# Mutational analysis of a minibinder against a PqqD family protein

The surface that the binder covers on its target, a PqqD family protein from Armatimonadota, centres on an exposed β-strand rich in nonpolar side chains. A valine-rich patch lies on one side, and a helix bearing both charged and hydrophobic residues on the other. The 88-residue minibinder pairs its second strand with the exposed strand and lays its first helix across the patch.

Target sequence: MRTKSGFVLREVGEGTVLVPTGERVVDMNGMVILNDTAKFIWERLDGSRSAQSIAAELEETFEVTTDQASEDVTDFLAELERLGMLETEDAAD

Starting binder sequence: SDEEIEELILDLLEVIAKAKLKKRKPTKEELIEVIKKFLEENGIKYEEEEVEELVERFEFPIKKGKNYYHIHLPYDYELLKKILKNKQ

Predicted structure:
Amino acid sequence: MRTKSGFVLREVGEGTVLVPTGERVVDMNGMVILNDTAKFIWERLDGSRSAQSIAAELEETFEVTTDQASEDVTDFLAELERLGMLETEDAAD
Amino acid sequence: SDEEIEELILDLLEVIAKAKLKKRKPTKEELIEVIKKFLEENGIKYEEEEVEELVERFEFPIKKGKNYYHIHLPYDYELLKKILKNKQ
């Protein structure tokens, strides 16, 4: 799973924000504010990891339950997909 | 220009994000000040009423997730273009 180009993480005060750049500024017309969990997930959406793999890393890094990690990843990915921020890939299993 | 619009949008998003991180809404005055400062720095003439009208039309629908907030910032794109065309 991989994020589209044209979105960047930007530090704003003590928070992290996903902002559009270039042409996507007009299309998205908004932003997403992330906590540390969501930032962790976003940084690992590089095409080399499944949702389950990201959840396993999240579980170990943030010391949360398996169910909580899976829910956090699934919830965030669903929002990114709704916003059109994920690459469309053929042959996903 | 499209680049000027993008810069202004990013400035507005920064103010909105800072306010949200402090668990408050941005005030209209904060938004007006950002726009006025941008226009003045770029040498763009404006009427204060035009900026106030633009900000009055801002809506900030927020979708809250467990680990994120999505803030939609619908601009009145035509009014924004009108203000930016007053460039000197």
């Amino acid at each position: 799973m991989r994020t589209k180009s044209g979105f960047v993480l930007r530090e704003v005060g003590e928070g992290t924000v996903l902002v559009p750049t270039g042409e996507r500024v007009v299309d998205m017309n908004g932003m997403v504010i992330l906590n540390d969990t969501a930032k962790f997930i976003w940084e690992r959406l590089d095409g080399s990891r499944s949702a389950q793999s990201i959840a396993a890393e999240l579980e170990e890094t943030f010391e949360v339950t398996t169910d909580q990690a899976s829910e956090d990843v699934t919830d965030f990915l669903a929002e990114l997909e709704r916003l059109g921020m994920l690459e469309t890939e053929d042959a996903a299993d | 220009s499209d680049e000027e619009i993008e810069e202004l949008i990013l400035d507005l998003l920064e103010v909105i994000a800072k306010a949200k991180l402090k668990k408050r809404k941005p005030t209209k005055e904060e938004l007006i000040e950002v726009i006025k400062k941008f226009l003045e720095e770029n040498g763009i003439k404006y009427e204060e009423e035009e900026v106030e009208e633009l900000v009055e039309r801002f809506e900030f629908p927020i979708k809250k997730g467990k680990n994120y907030y999505h803030i939609h910032l619908p601009y009145d794109y035509e009014l924004l273009k009108k203000i930016l065309k007053n460039k000197q």

Every structure and every effect on binding described here comes from computation, not experiment. Each candidate is made from the best design so far, and mutations always refer to the binder.

## 1. L13M, L21I and N67G

In the binder's first helix, Leu13 rests on target Gly30 and Met31, and Leu21 on target Gly15. Binder Asn67, in the loop before the second strand, pairs its backbone with target Asn35 and hydrogen-bonds to Asn35 and Asp72.

Predicted affinity decreases sharply, and the starting design is retained. No reliable binding pose emerges. Glycine removes the asparagine's amide and loosens the backbone, which may release an anchor, although the helix mutations could also contribute.

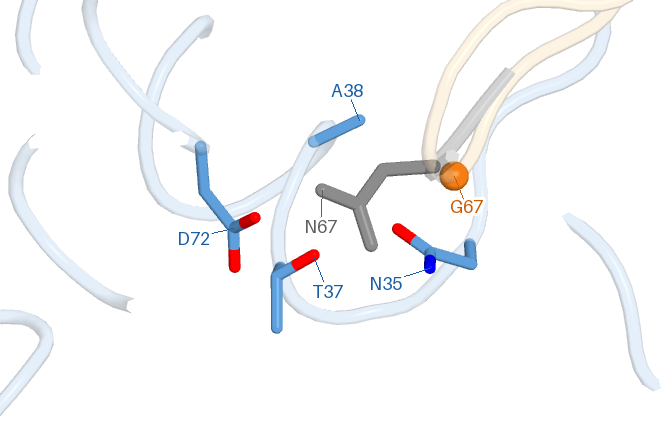
N67G, with the old side chain in gray, the new residue in orange, and target Asn35, Thr37, Ala38 and Asp72 in blue. Throughout, dashed lines are the polar contacts of just the one model drawn; the description keeps to bonds found in a majority of the models.

## 2. E4L, L13F, L21I and K63R

Binder Glu4 has no lasting target contact, while Leu13 and Leu21 sit as before. Lys63, in the binder's first strand, forms a salt bridge with target Glu79 near Arg82.

Predicted binding is improved, and all four mutations are carried forward. Phe13 additionally reaches target Met28, Ile21 spreads over target Val12, Glu14, Gly15 and Ile33, and Arg63 preserves the salt bridge. Broader nonpolar coverage plausibly outweighs the loss of some neighbouring helix contacts, but no single mutation can be credited.

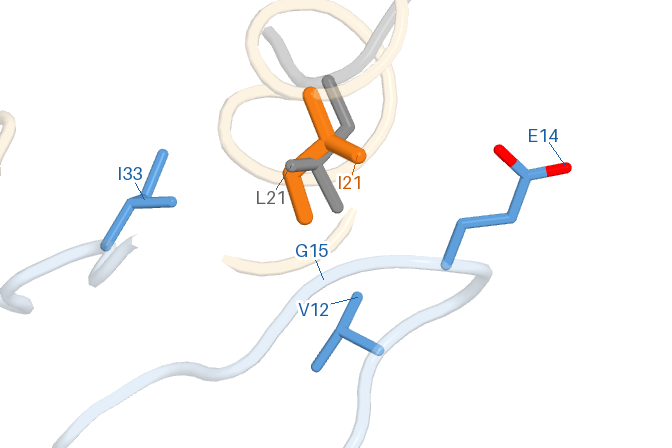
L21I beside target Val12, Glu14, Gly15 and Ile33.

## 3. E56D, Y69I and H72E

Glu56, in the binder's third helix, makes no persistent contact. In its second strand, Tyr69 lies against target Ile33 and pairs with its backbone, while His72 only grazes target Asn29 and Gly30.

Predicted affinity increases, making this the best design so far. Ile69 and Glu72 reproduce their predecessors' contacts, and binder Ile21 leaves target Glu14. The contacts do not explain the gain, though isoleucine's preference for strands may help.

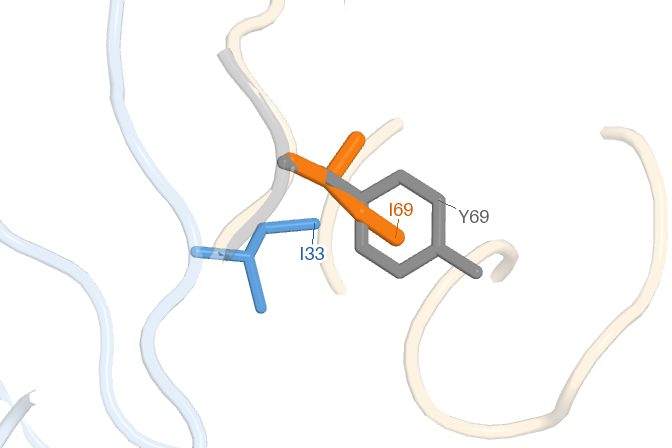
Y69I beside target Ile33.

## 4. K66E and I71V

Binder Lys66, in a loop, forms a salt bridge with target Asp72. Ile71, in the second strand, bonds to the backbone of target Met31 and touches Ile33.

Predicted binding is reduced, so the candidate is discarded. Glu66 scarcely reaches the target, whereas Val71 keeps the backbone bond and shifts its side-chain contact to Met31. Replacing a salt bridge with a like charge is the likelier cause, though this pair does not separate the effects.

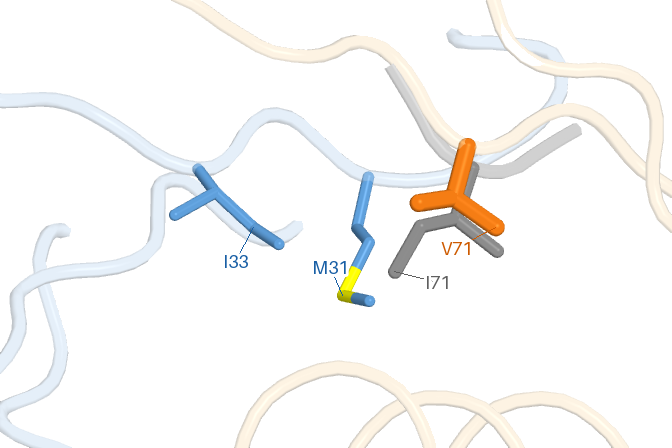
I71V with target Met31 and Ile33.

## 5. F13L, I69M, E72P and L73F

Binder Phe13 covers target Gly30 and Met31, Ile69 pairs with target Ile33, and Glu72 skims target Asn29 and Gly30. Just beyond the binder's strand, Leu73 touches Asn29 and bonds to its backbone.

Predicted affinity decreases, and none of the four is kept. The new residues make much the same contacts, but binder Lys20 leaves target Ile33 and binder Tyr68 loses a hydrogen bond to target Glu79. Proline suits strands poorly and may subtly distort this one.

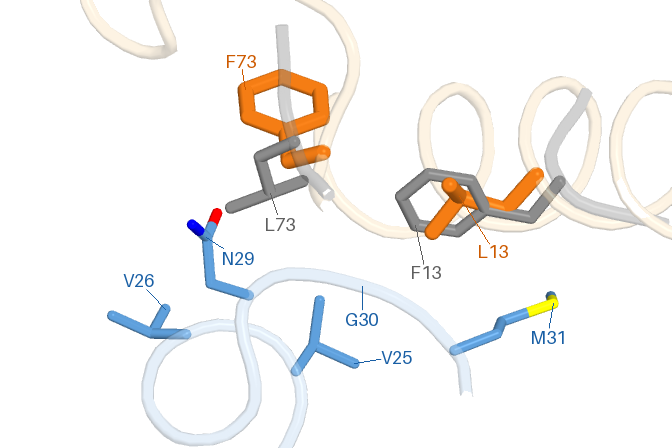
L73F and F13L near target Val25, Val26, Asn29, Gly30 and Met31.

## 6. A17R, I69V and L73F

Ala17 in the binder's first helix and Ile69 in its strand both touch target Ile33, while Leu73 pairs with target Asn29.

The candidate is dropped after a large decrease in predicted affinity. The binder shifts: Arg17 only brushes target Val12 to Gly15, Val69 retains just its backbone bond, and Phe73 trades Asn29 for Gly30. Arginine may be too bulky for the space beside Ile33, although all three positions lose contacts.

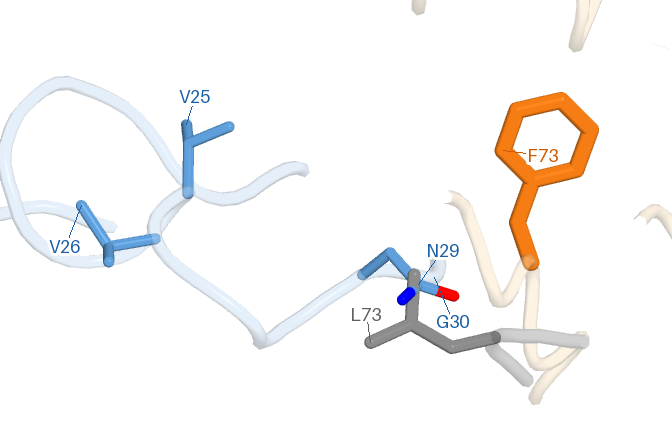
L73F near target Val25, Val26, Asn29 and Gly30.

## 7. D11K and H70S

Asp11, in the binder's first helix, has no stable target partner. His70, in the second strand, hydrogen-bonds to the backbone of target Met28 and Asn29 and lies against Gly30, Val32 and Leu83.

Predicted binding is reduced, and the best design so far stands. Ser70 bonds to target Glu79, while binder Tyr68 loses its own bond to that residue. The smaller side chain gives up packing, but the charge reversal at position 11 could matter too.

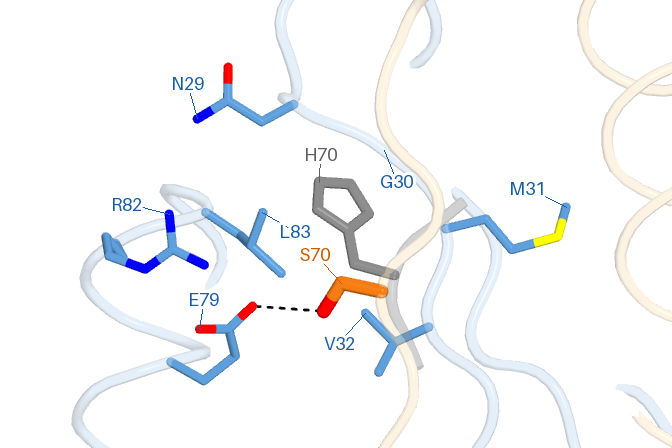
H70S amid target Asn29 to Val32, Glu79, Arg82 and Leu83.

## 8. D2N and H70S

The same histidine, lodged against target Val32 and Leu83, now changes together with Asp2, an N-terminal binder residue without regular target contact.

Predicted affinity again decreases, and the pair is set aside. Ser70 touches Val32 and bonds to target Glu79, but binder Ile71 and Leu73 lose their packing against target Ile33 and Asn29, respectively. A looser strand is one possible reading, with neither mutation isolated.

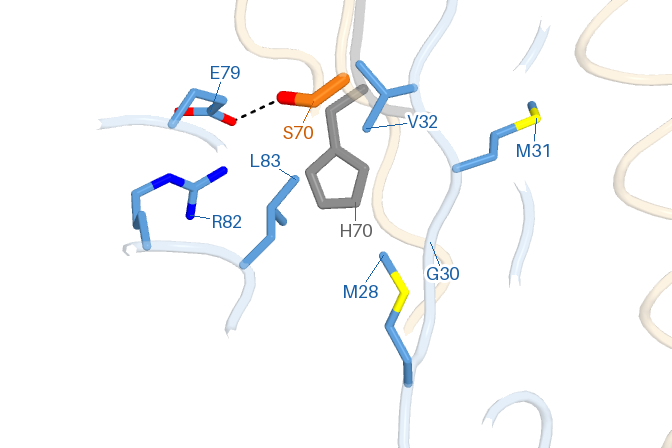
H70S with target Met28, Val32, Glu79, Arg82 and Leu83.

## 9. F13E, Y68F and H70S

Binder Phe13 covers target Gly30 and Met31. In the second strand, Tyr68 lies against target Val32, Phe76 and Glu79 and hydrogen-bonds to the last, while His70 bonds to the target backbone.

Predicted binding is greatly reduced, and nothing is carried forward. Glu13 touches only Met31, Phe68 loses Val32 and the hydrogen bond, and Ser70 bonds to Glu79. Several binder contacts with target Ile33 disappear. A carboxylate against nonpolar methionine is probably costly, and removing the tyrosine hydroxyl may add to the penalty.

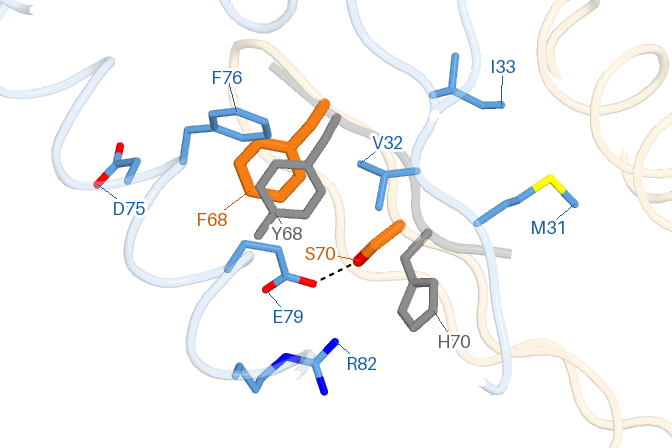
H70S and Y68F near target Val32, Ile33, Phe76 and Glu79.

## 10. V55A and H70S

Val55, in the binder's third helix, has no consistent target contact, and His70 still bonds to the backbone of target Met28 and Asn29.

Predicted affinity increases, and both mutations enter the best design so far. Ser70 bonds to target Glu79, and binder Glu6 and Ile9 gain target Met28, although binder Leu73 loses its backbone bond. Serine makes the same hydrogen bond in candidates 7 to 9, so that bond cannot explain the difference. Ala55 may alter how the binder's own fold settles.

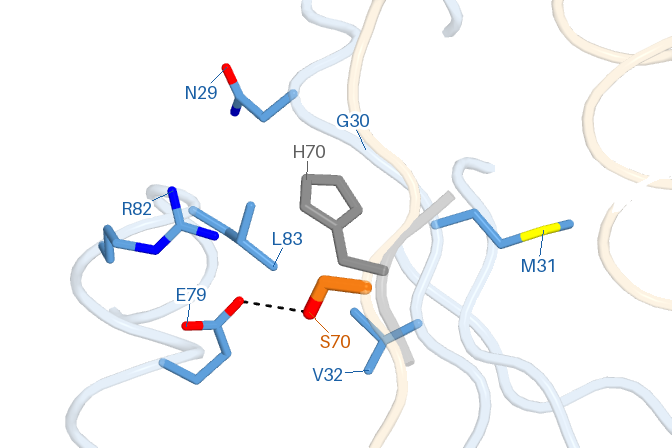
H70S alongside target Asn29 to Val32, Glu79, Arg82 and Leu83.

## 11. I21A, R63Q and N67Y

Binder Ile21 covers target Val12, Gly15 and Ile33, Arg63 forms a salt bridge with target Glu79, and Asn67 hydrogen-bonds to target Asn35 and Asp72.

Predicted affinity decreases steeply, and the candidate is rejected. The binder cannot be placed with confidence. Nonpolar bulk, a positive charge and a compact amide are removed together, but the resemblance to candidate 1 suggests that Asn67 matters.

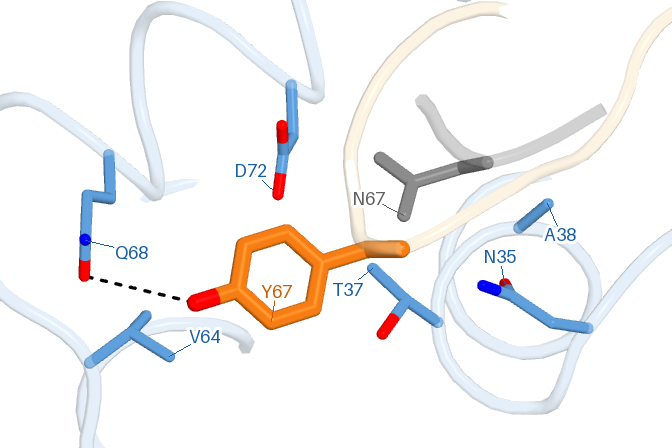
N67Y near target Asn35, Thr37, Ala38 and Asp72.

## 12. I71V

At this stage binder Ile71 bonds to the backbone of target Met31 but makes no steady side-chain contact.

Predicted binding is improved, and the mutation is kept. Val71 settles against Met31, binder Ile16 joins it there, Tyr68 regains target Val32, and Leu73 recovers its backbone bond with target Asn29. The shorter β-branched side chain appears to let the strands fit more closely. This also points to K66E as the liability in candidate 4, although the background differs.

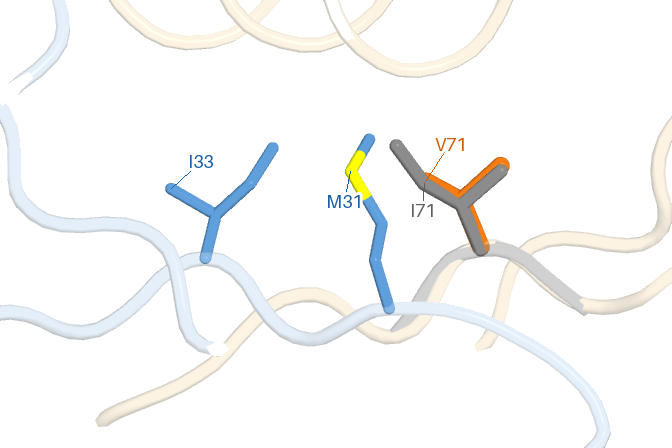
I71V beside target Met31 and Ile33.

## 13. S1A, I16E, E72M and L73F

The binder's terminal Ser1 has no lasting contact. Ile16 touches target Met31, Glu72 now forms a salt bridge with target Arg82, and Leu73 rests on target Asn29.

Predicted binding is strongly reduced, so these mutations are abandoned. Glu16 remains against Met31, Met72 exchanges the salt bridge for target Asn29 and Leu83, and Phe73 keeps only the backbone bond. Both the charge beside Met31 and the lost ion pair are plausible causes.

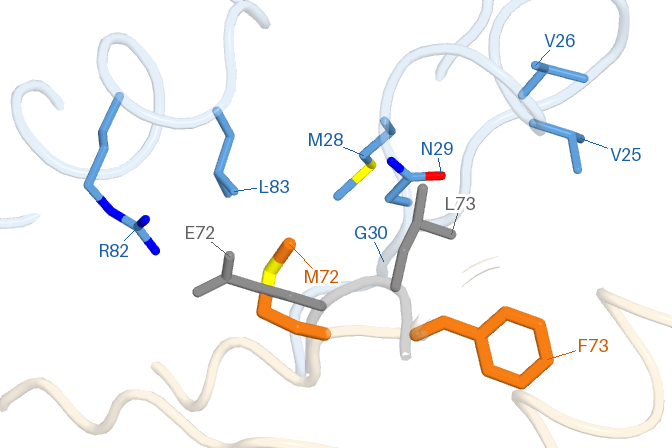
E72M and L73F near target Val25, Asn29, Arg82 and Leu83.

## 14. I5L

Ile5 lies early in the binder's first helix and has no persistent contact with the target.

Predicted affinity decreases markedly, and isoleucine stays. Leu5 likewise finds no target partner, and the only contact lost is the packing of binder Leu73 against target Asn29. This hardly explains so large an effect, which may arise within the binder's fold.

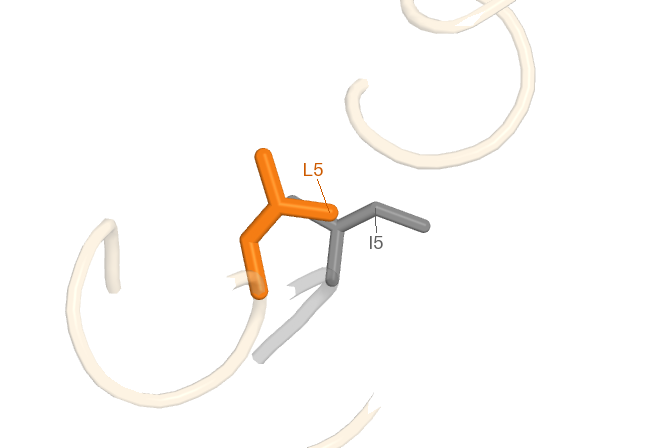
I5L, with no target residue close enough to be drawn.

## 15. F13V, R63Q and V71P

Binder Phe13 covers target Gly30 and Met31, Arg63 pairs with target Glu79, and Val71 holds Met31 through both backbone and side chain.

A large decrease in predicted affinity leaves the best design so far in place. No dependable pose is found. Proline lacks a backbone amide hydrogen and probably disrupts strand pairing, while the other mutations remove an aromatic ring and a charge.

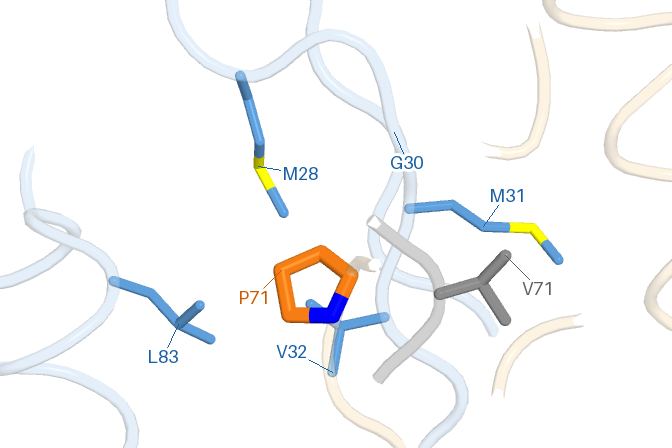
V71P near target Met28, Gly30, Met31, Val32 and Leu83.

## 16. L10Q, K18F and I21Y

Along the binder's first helix, Leu10 touches target Val25, Lys18 touches target Val12, and Ile21 covers Val12 and Gly15.

Predicted binding is much reduced, and the set is discarded. Gln10 bonds to the backbone of target Pro20, Phe18 hardly reaches Val12, and Tyr21 bonds to target Glu14 while still touching Gly15. The new hydrogen bonds seem a poor exchange for close contact with the valines.

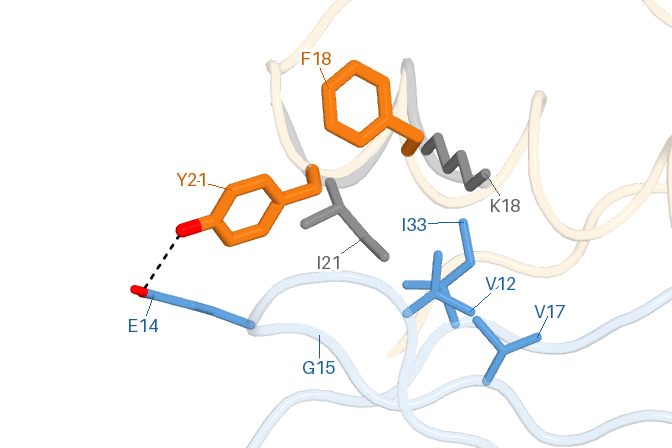
I21Y and K18F near target Val12, Glu14, Gly15, Val17 and Ile33.

## 17. K18A, S70E and E72N

Binder Lys18 leans on target Val12, Ser70 hydrogen-bonds to target Glu79, and Glu72 pairs with target Arg82.

Predicted affinity decreases greatly, and the mutations are not adopted. Ala18 and Asn72 make only glancing contacts. Glu70 takes over the salt bridge to Arg82 and touches target Leu83, but sits close to Glu79. Repulsion there, together with thinner coverage of Val12, may account for the loss.

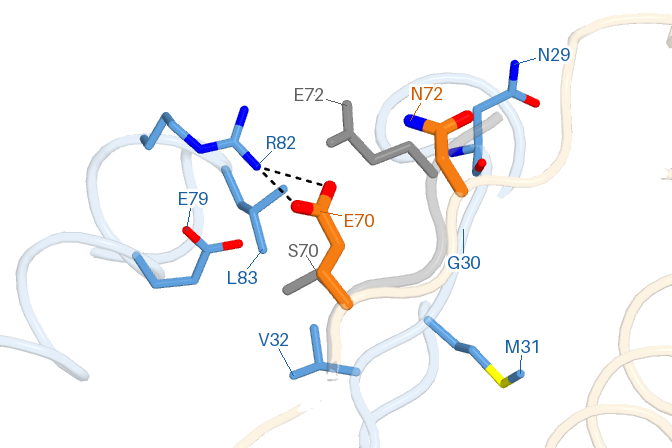
S70E and E72N amid target Asn29 to Val32, Glu79, Arg82 and Leu83.

## The final design and what the target favors

Candidate 12 is the best overall, with predicted binding greatly improved over the start. It carries E4L, L13F, L21I, V55A, E56D, K63R, Y69I, H70S, I71V and H72E.

Final binder sequence: SDELIEELILDLFEVIAKAKIKKRKPTKEELIEVIKKFLEENGIKYEEEEVEELADRFEFPIRKGKNYISVELPYDYELLKKILKNKQ

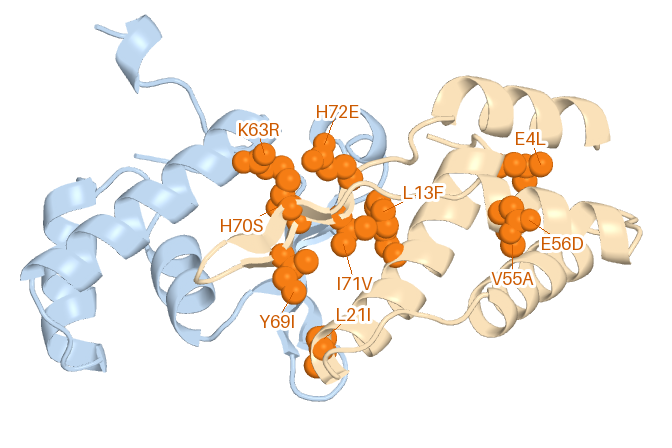
The final complex, with the target in pale blue, the binder in pale orange and the side chains that differ from the start as orange spheres.

The predictions favor a binder whose positions 67, 69, 71 and 73 pair through the backbone with target Asn35, Ile33, Met31 and Asn29. The preferred side chains are a hydrogen-bonding asparagine at 67, β-branched isoleucine and valine at 69 and 71, and leucine at 73. Only the gain from Val71 is isolated, so the other preferences are inferred from combined mutations.

On the first helix, they favor nonpolar residues at 10, 13, 16 and 21, a small one at 17 and the long lysine chain at 18, covering target Val12, Val25, Met31 and Ile33. Facing the target's helix, they favor complementary polar groups: binder Lys66 for target Asp72, Arg63 and Ser70 for target Glu79, and Glu72 for target Arg82, with the ring of Tyr68 against target Val32 and Phe76.

The predictions disfavor designs that replace binder Asn67, put proline in the pairing strand or phenylalanine at 73, or set acidic side chains against target Met31, Asp72 or Glu79. As I5L shows, even a conservative mutation outside the contact surface can greatly reduce predicted binding.